The target is a DNA-binding domain-containing protein.

Target sequence: MSGLLDWQRSFIDAMHRPQATPPQLGHKAGLDVYRNNIRSSLIEALKEAFPHTLTLLGEGCFSAEAASYAATSPPQDPRLSRYGQGFADALARAPALAPYRFVADIARLEHARLQVSHAAEAVPLEASDIGAVLDDQRLVQARPASRTIRCQHDVEALWQALERGEGGAPLGERGAGHWLVIRSGRQVRLRPLDAASAVLYGLLDTPTSLSQALGELADSGVAEDALGHALGTLVGHGALAVPDPAPTLLRGTP

Starting binder sequence: PTNEEKVEMITAEMAELDRKDAVLDRIARAGQNTPQVRADKHELVVQGVPLWFMRRRLRKAIRDD

Predicted complex (target, then binder):
């Protein structure tokens, strides 16, 4: 309860930071109107992509930080629904938000959720497939509908409260950690990952022999049972896929 | 036992883990993918990875004479 009150005070302090717009500069013809319309569209795109960050910061603070980001970060993709790849990092460096770096963690998770929600489907690697995948030295990759995010704060309770529309929750006690953001059915879920799981996932960011990835971690000193736990965790979450398990052409003989 | 015989024994043990996993897969697909079933499948992976490394080392020793 008291931790929630402290968190609410941090919210209120962030919401009331001075966000005053400078006196309106002299208006030049249509060029200033045109620039404002483009930036307004980008700010609205960011509000759509980062609704929990918007809830945390409030309209005024969010719009100020979004305008600052938009001024120097043109869209890199014609799909504005994907705009904001650098926004979480901008929030992490914003002077007004330095005491509240957990907001950047929420923004990172929101962007990852957006990417994961639009990602291609792939059939997850199942535990029963692991033996054959290792023996045949098959390529494995991180499932496209998943991402790992390193957060500086334990934001799980806060994220879940925001998902439920509850406004907030205290930061957890685990501190910095890795998170898996993954689509399961129609839902995007967050799962904590230990360091070995996160490193194994990272080695599989591109199609890689699973046996080679495990061998590299063992050679670097990771205990074999810790690798078993890491692999079991990733497989259990459905975080891995075989990149093109083409149907076999072995059927058709008597 | 020779290294070849050890490889055969480990391969049989890994095949037993695969058979147990197939049963758990059937249970899960029948709508009983409970936390216990997920934990049991995780444990089979935990047991299997060291066996795979052990067999890999033995196969290397066989190749290197």

All structures and effects on binding described here are computed predictions, not measurements.

## Trial 1: Gly48→Val

Gly48, in the binder's second helix, has no steady contact with the target. The predicted verdict on Gly48→Val is a greatly improved binder, which becomes the parent. Val48 only grazes target Ile130, while binder Val46 gains packing against target Gly228 and binder Asp21 loses a hydrogen bond. These small shifts hardly explain the gain; replacing flexible glycine may steady the helix.

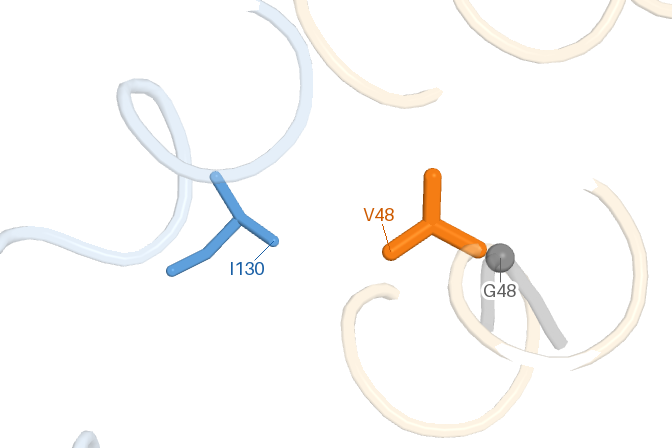
Gly48→Val beside target Ile130, with the old residue gray, the new one orange and the target's residues blue. In every panel, a dashed line is a polar contact in that particular model; the text follows the consensus of the predictions, so the two can differ.

## Trial 2: Trp52→Lys

Trp52, in the second helix, rests against target Leu134 and Ser211. After Trp52→Lys, the predicted affinity is far lower, and the parent stays. The variant cannot be placed reliably on the target, but a flexible, charged chain is presumably a poor substitute for a broad aromatic ring.

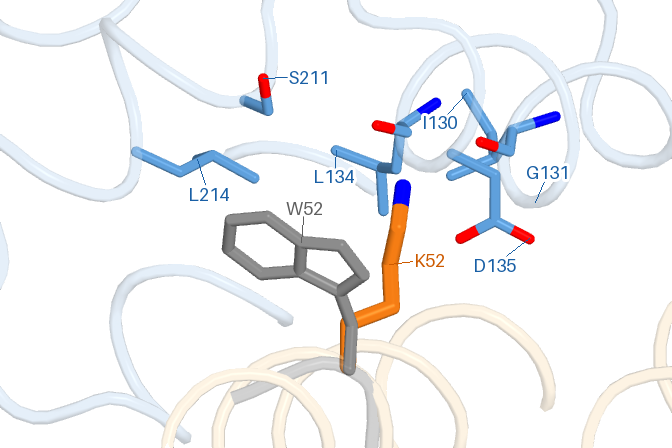
Trp52→Lys overlaid on the parent's pose, with target Ile130, Gly131, Leu134, Asp135, Ser211 and Leu214.

## Trial 3: Val49→Met

Binder Val49 sits against target Leu214, Leu227 and Gly228. With Val49→Met, the design is expected to bind worse, so valine stays. Methionine keeps Gly228 but trades the other partners for target Leu134 and Leu231, and neighboring contacts rearrange. Its longer, unbranched chain may fit this hydrophobic patch less neatly.

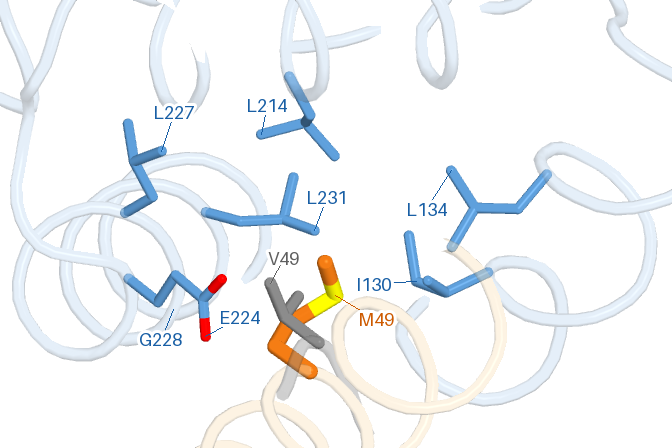
Val49→Met among target Leu134, Leu214, Leu227, Gly228 and Leu231.

## Trial 4: Trp52→Ser

Small, polar serine replaces the binder tryptophan that covers target Leu134 and Ser211. The Trp52→Ser variant is predicted to be severely impaired and is set aside. No dependable bound arrangement emerges, though the loss of a large nonpolar surface is a plausible cause.

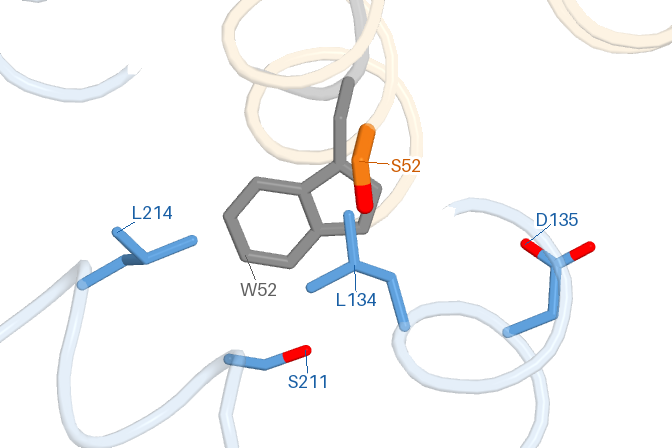
Trp52→Ser with target Leu134, Asp135, Ser211 and Leu214.

## Trial 5: Phe53→Leu

Phe53, in the second helix, contacts target Leu214, Gly215, Ala218, Glu224 and Leu227. After Phe53→Leu, the computed affinity is about the same, and the parent stands. Leucine retains these partners except Gly215, suggesting that hydrophobic bulk matters more here than aromaticity.

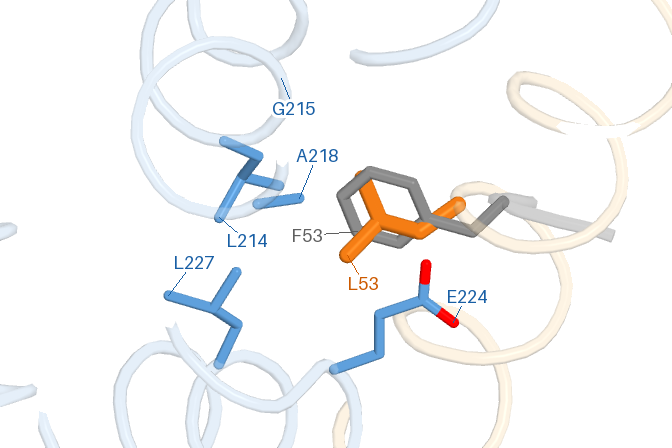
Phe53→Leu with target Leu214, Gly215, Ala218, Glu224 and Leu227.

## Trial 6: Asp18→Thr

Asp18, in the binder's first helix, brushes target Ser128 and Gly131. With Asp18→Thr, the binder is expected to bind better, and the mutation joins Val48 in the parent. Threonine merely brushes Ser128, so contacts do not explain the gain. Removing a negative charge near a rather acidic target surface may help.

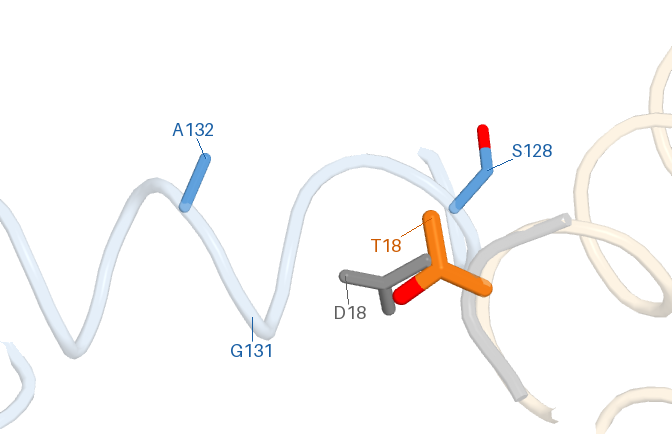
Asp18→Thr near target Ser128, Gly131 and Ala132.

## Trial 7: Trp52→Ser

In the new parent, Trp52 still lies against target Leu134 and Ser211. The predicted verdict on Trp52→Ser is again a severely impaired binder, and tryptophan is kept. Serine scarcely reaches Leu134, and binder Val46 and Phe53 each lose some packing. The ring probably supports the surrounding interface as well as making its own contacts.

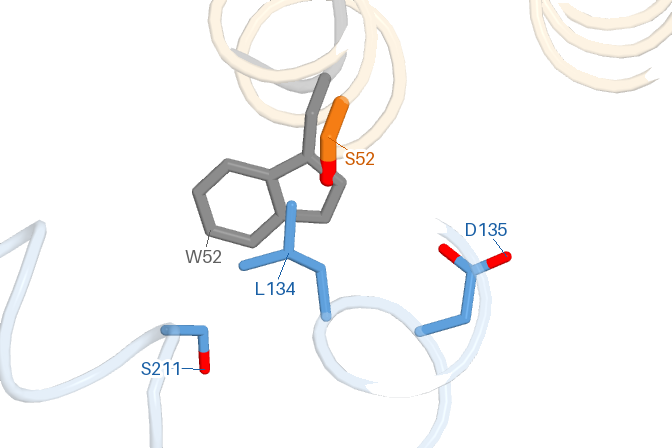
Trp52→Ser with target Leu134, Asp135 and Ser211.

## Trial 8: Arg56→Met

Arg56, further along the second helix, makes glancing contact with target Gly215. After Arg56→Met, the modelled affinity is essentially unchanged, and arginine stays. Methionine finds no steady partner, so this position seems to contribute little in this parent.

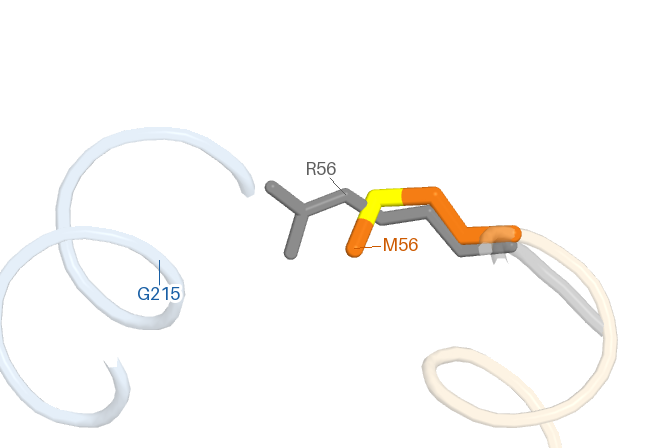
Arg56→Met near target Gly215.

## Trial 9: Arg55→Glu

Binder Arg55 forms a salt bridge with target Asp135. With Arg55→Glu, the design is predicted to bind far worse and is dropped. Glutamate puts a negative charge beside Asp135, most likely turning attraction into repulsion.

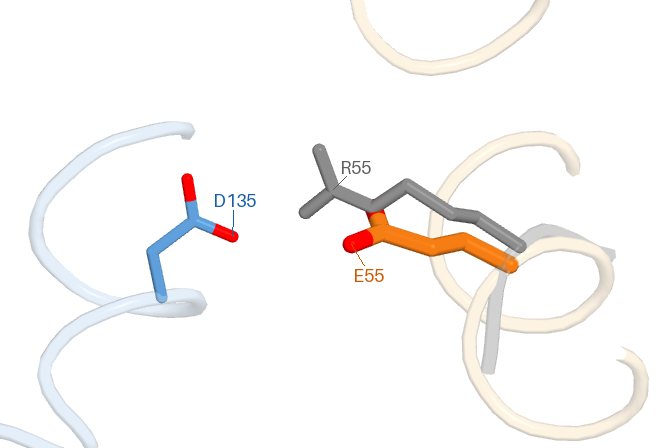
Arg55→Glu beside target Asp135.

## Trial 10: Phe53→Lys

Lysine replaces binder Phe53 on the patch around target Leu214, Ala218 and Leu227. The variant is modelled as greatly impaired, and the parent is retained. Lysine packs against target Glu224 and forms a salt bridge with it, but abandons the rest of the patch. The charge pair apparently cannot repay the lost hydrophobic contact.

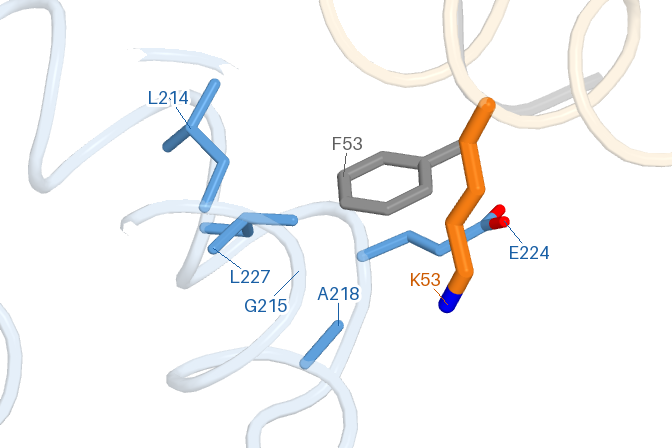
Phe53→Lys with target Leu214, Gly215, Ala218, Glu224 and Leu227.

## Trial 11: Thr18→Tyr

Binder Thr18 lightly touches target Ser128. After Thr18→Tyr, the predicted affinity is lower, so threonine remains. Tyrosine packs against target Gly131, and binder Asp21 regains a hydrogen bond to the Ser128 backbone. These added contacts do not explain the decline; perhaps a bulky ring is awkward at this edge.

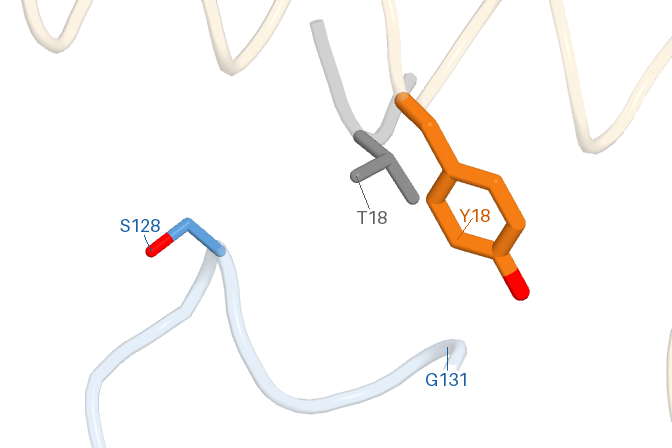
Thr18→Tyr near target Ser128 and Gly131.

## Trial 12: Arg55→Lys

Lysine replaces the binder arginine paired with target Asp135. The design is expected to bind about as well as before, and the parent keeps Arg55. Lysine preserves the salt bridge. Taken with the glutamate result, this suggests that positive charge matters more than the group carrying it.

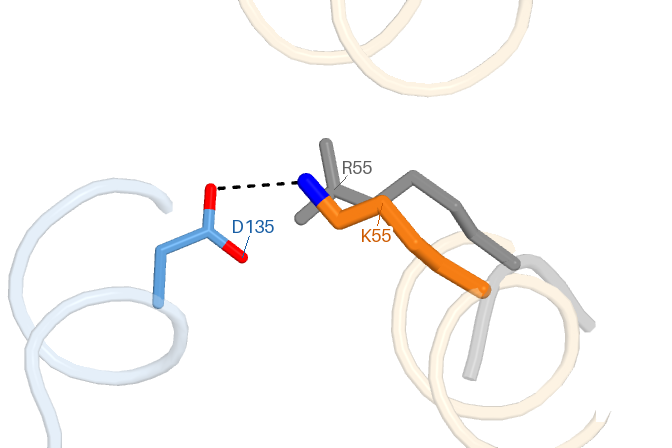
Arg55→Lys beside target Asp135.

## Trial 13: Lys41→Asn

Lys41, early in the second helix, just reaches target Glu126. The computed verdict on Lys41→Asn is an equivalent binder, and lysine stays. Asparagine grazes target Ala127 instead, while binder Val45 gains contact with target Ile130. Neither side chain at position 41 appears to bear much load.

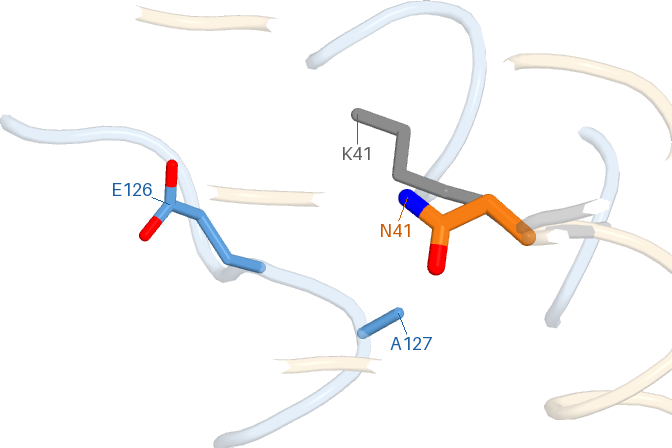
Lys41→Asn near target Glu126 and Ala127.

## Trial 14: Phe53→Ala

This mutation removes the binder ring that spans target Leu214, Gly215, Ala218, Glu224 and Leu227. After Phe53→Ala, the modelled affinity is lower, and phenylalanine is kept. Alanine holds only Glu224, although binder Arg56 gains a salt bridge to target Asp219. That compensation, and the absence of a charge at position 53, may explain why alanine costs less than lysine.

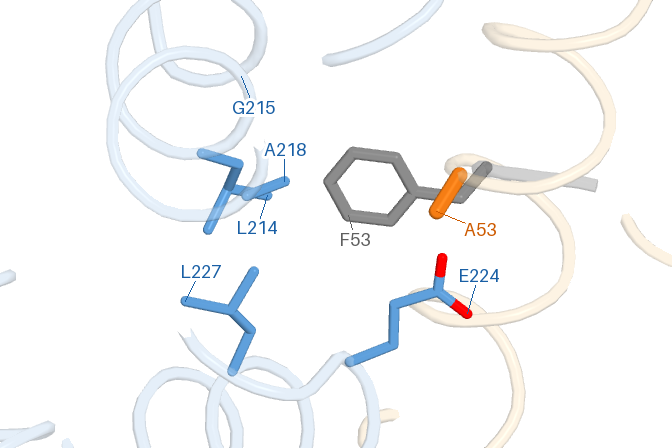
Phe53→Ala with target Leu214, Gly215, Ala218, Glu224 and Leu227.

## Trial 15: Ala22→Arg

Ala22, in the first helix, skims target Ser128. With Ala22→Arg, predicted binding ends up much as before, leaving the parent unchanged. Arginine also only skims Ser128, so its extra length and charge seem to go unused.

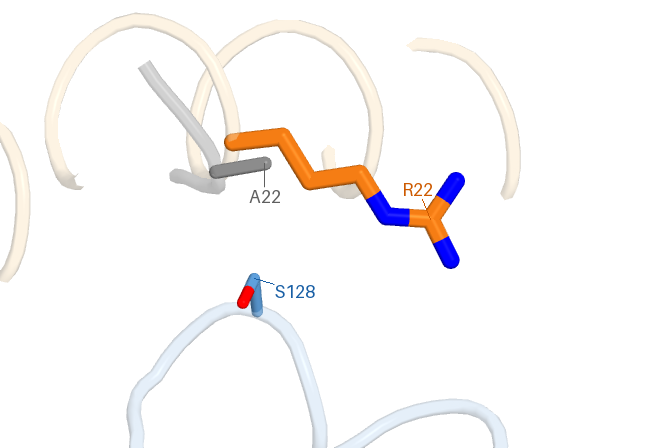
Ala22→Arg near target Ser128.

## Trial 16: Pro50→Leu

Pro50 lies within the second helix, in faint contact with target Glu224 and Asp225. The Pro50→Leu variant is predicted to be an improved binder and becomes the parent. Leucine packs against both residues, and binder His42 gains a hydrogen bond to target His229 and contact with Thr233. Binder Val49 and Phe53 shed some packing. The gain may reflect both the new contacts and a more regular helix, since proline cannot donate a backbone hydrogen bond.

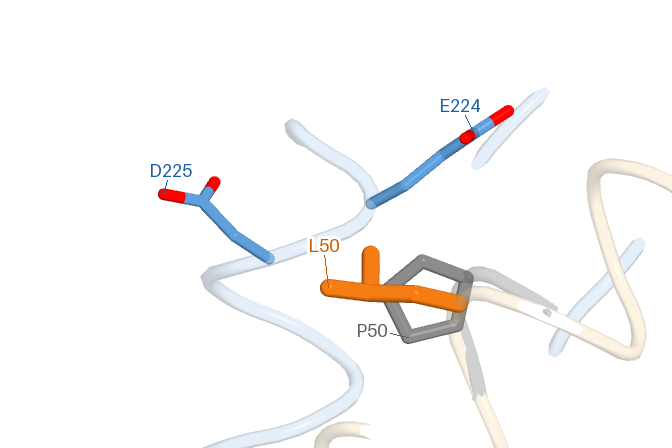
Pro50→Leu beside target Glu224 and Asp225.

## Trial 17: Val49→Arg

In this parent, Val49 rests on target Gly228. After Val49→Arg, the predicted affinity is far lower, and the mutation is discarded. The bound geometry is too uncertain to assign contacts, but a long, charged side chain is probably hard to bury among the nearby target leucines.

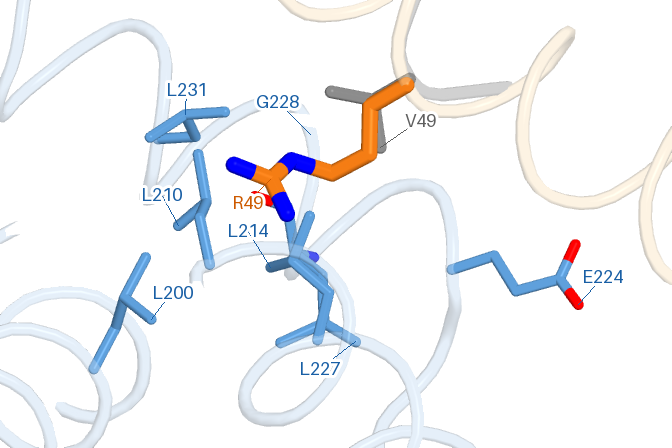
Val49→Arg overlaid on the parent's pose, with target Leu200, Leu210, Leu214, Glu224, Leu227, Gly228 and Leu231.

## Trial 18: Val49→Leu

Leucine replaces binder Val49 opposite target Gly228. The design is expected to bind about equally well, and valine stays. Leucine keeps Gly228 and adds target Leu214, Leu227 and Leu231, without evident benefit. The site seems to accept either branched hydrophobic residue more readily than methionine or arginine.

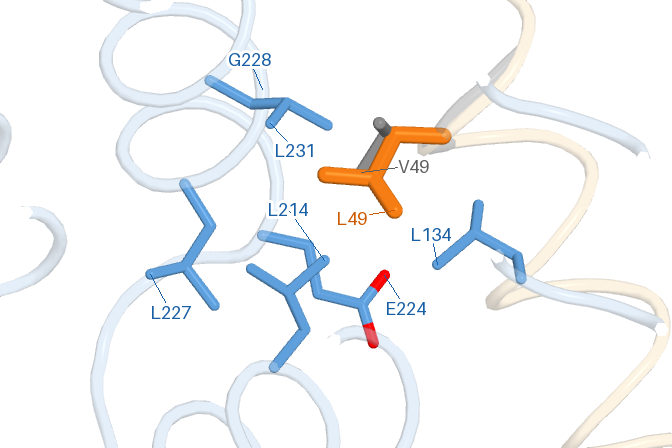
Val49→Leu among target Leu214, Leu227, Gly228 and Leu231.

## What the predictions favor

The best design comes from trial 16. It combines Asp18→Thr, Gly48→Val and Pro50→Leu, and is predicted to bind far better than the start.

Final binder sequence: PTNEEKVEMITAEMAELTRKDAVLDRIARAGQNTPQVRADKHELVVQVVLLWFMRRRLRKAIRDD

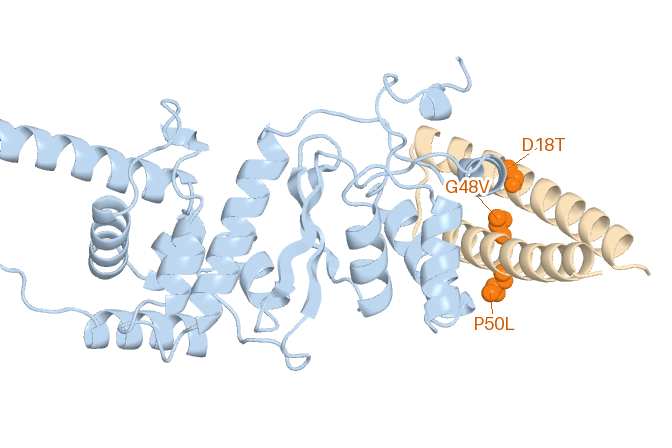
The final complex, with the target pale blue, the binder pale orange and the side chains that differ from the start as orange spheres.

The binder's second helix carries most of the modelled interface. The predictions favor tryptophan at position 52 against target Leu134 and Ser211, phenylalanine or leucine at 53 against target Leu214, Ala218 and Leu227, and valine or leucine at 49 over target Gly228. Beside this hydrophobic core, they favor arginine or lysine at 55 to pair with target Asp135. Binder His42, Val45, Val46 and Arg57 also contact the target, but their preferences are untested.

Within the same helix, valine is favored over glycine at 48 and leucine over proline at 50. At the binder's periphery, threonine suits position 18 better than aspartate or tyrosine, while 22, 41 and 56 tolerate the substitutions tried. The changes to avoid are positive charge at 49, 52 or 53, small side chains at 52 or 53, methionine at 49, and a negative charge facing target Asp135.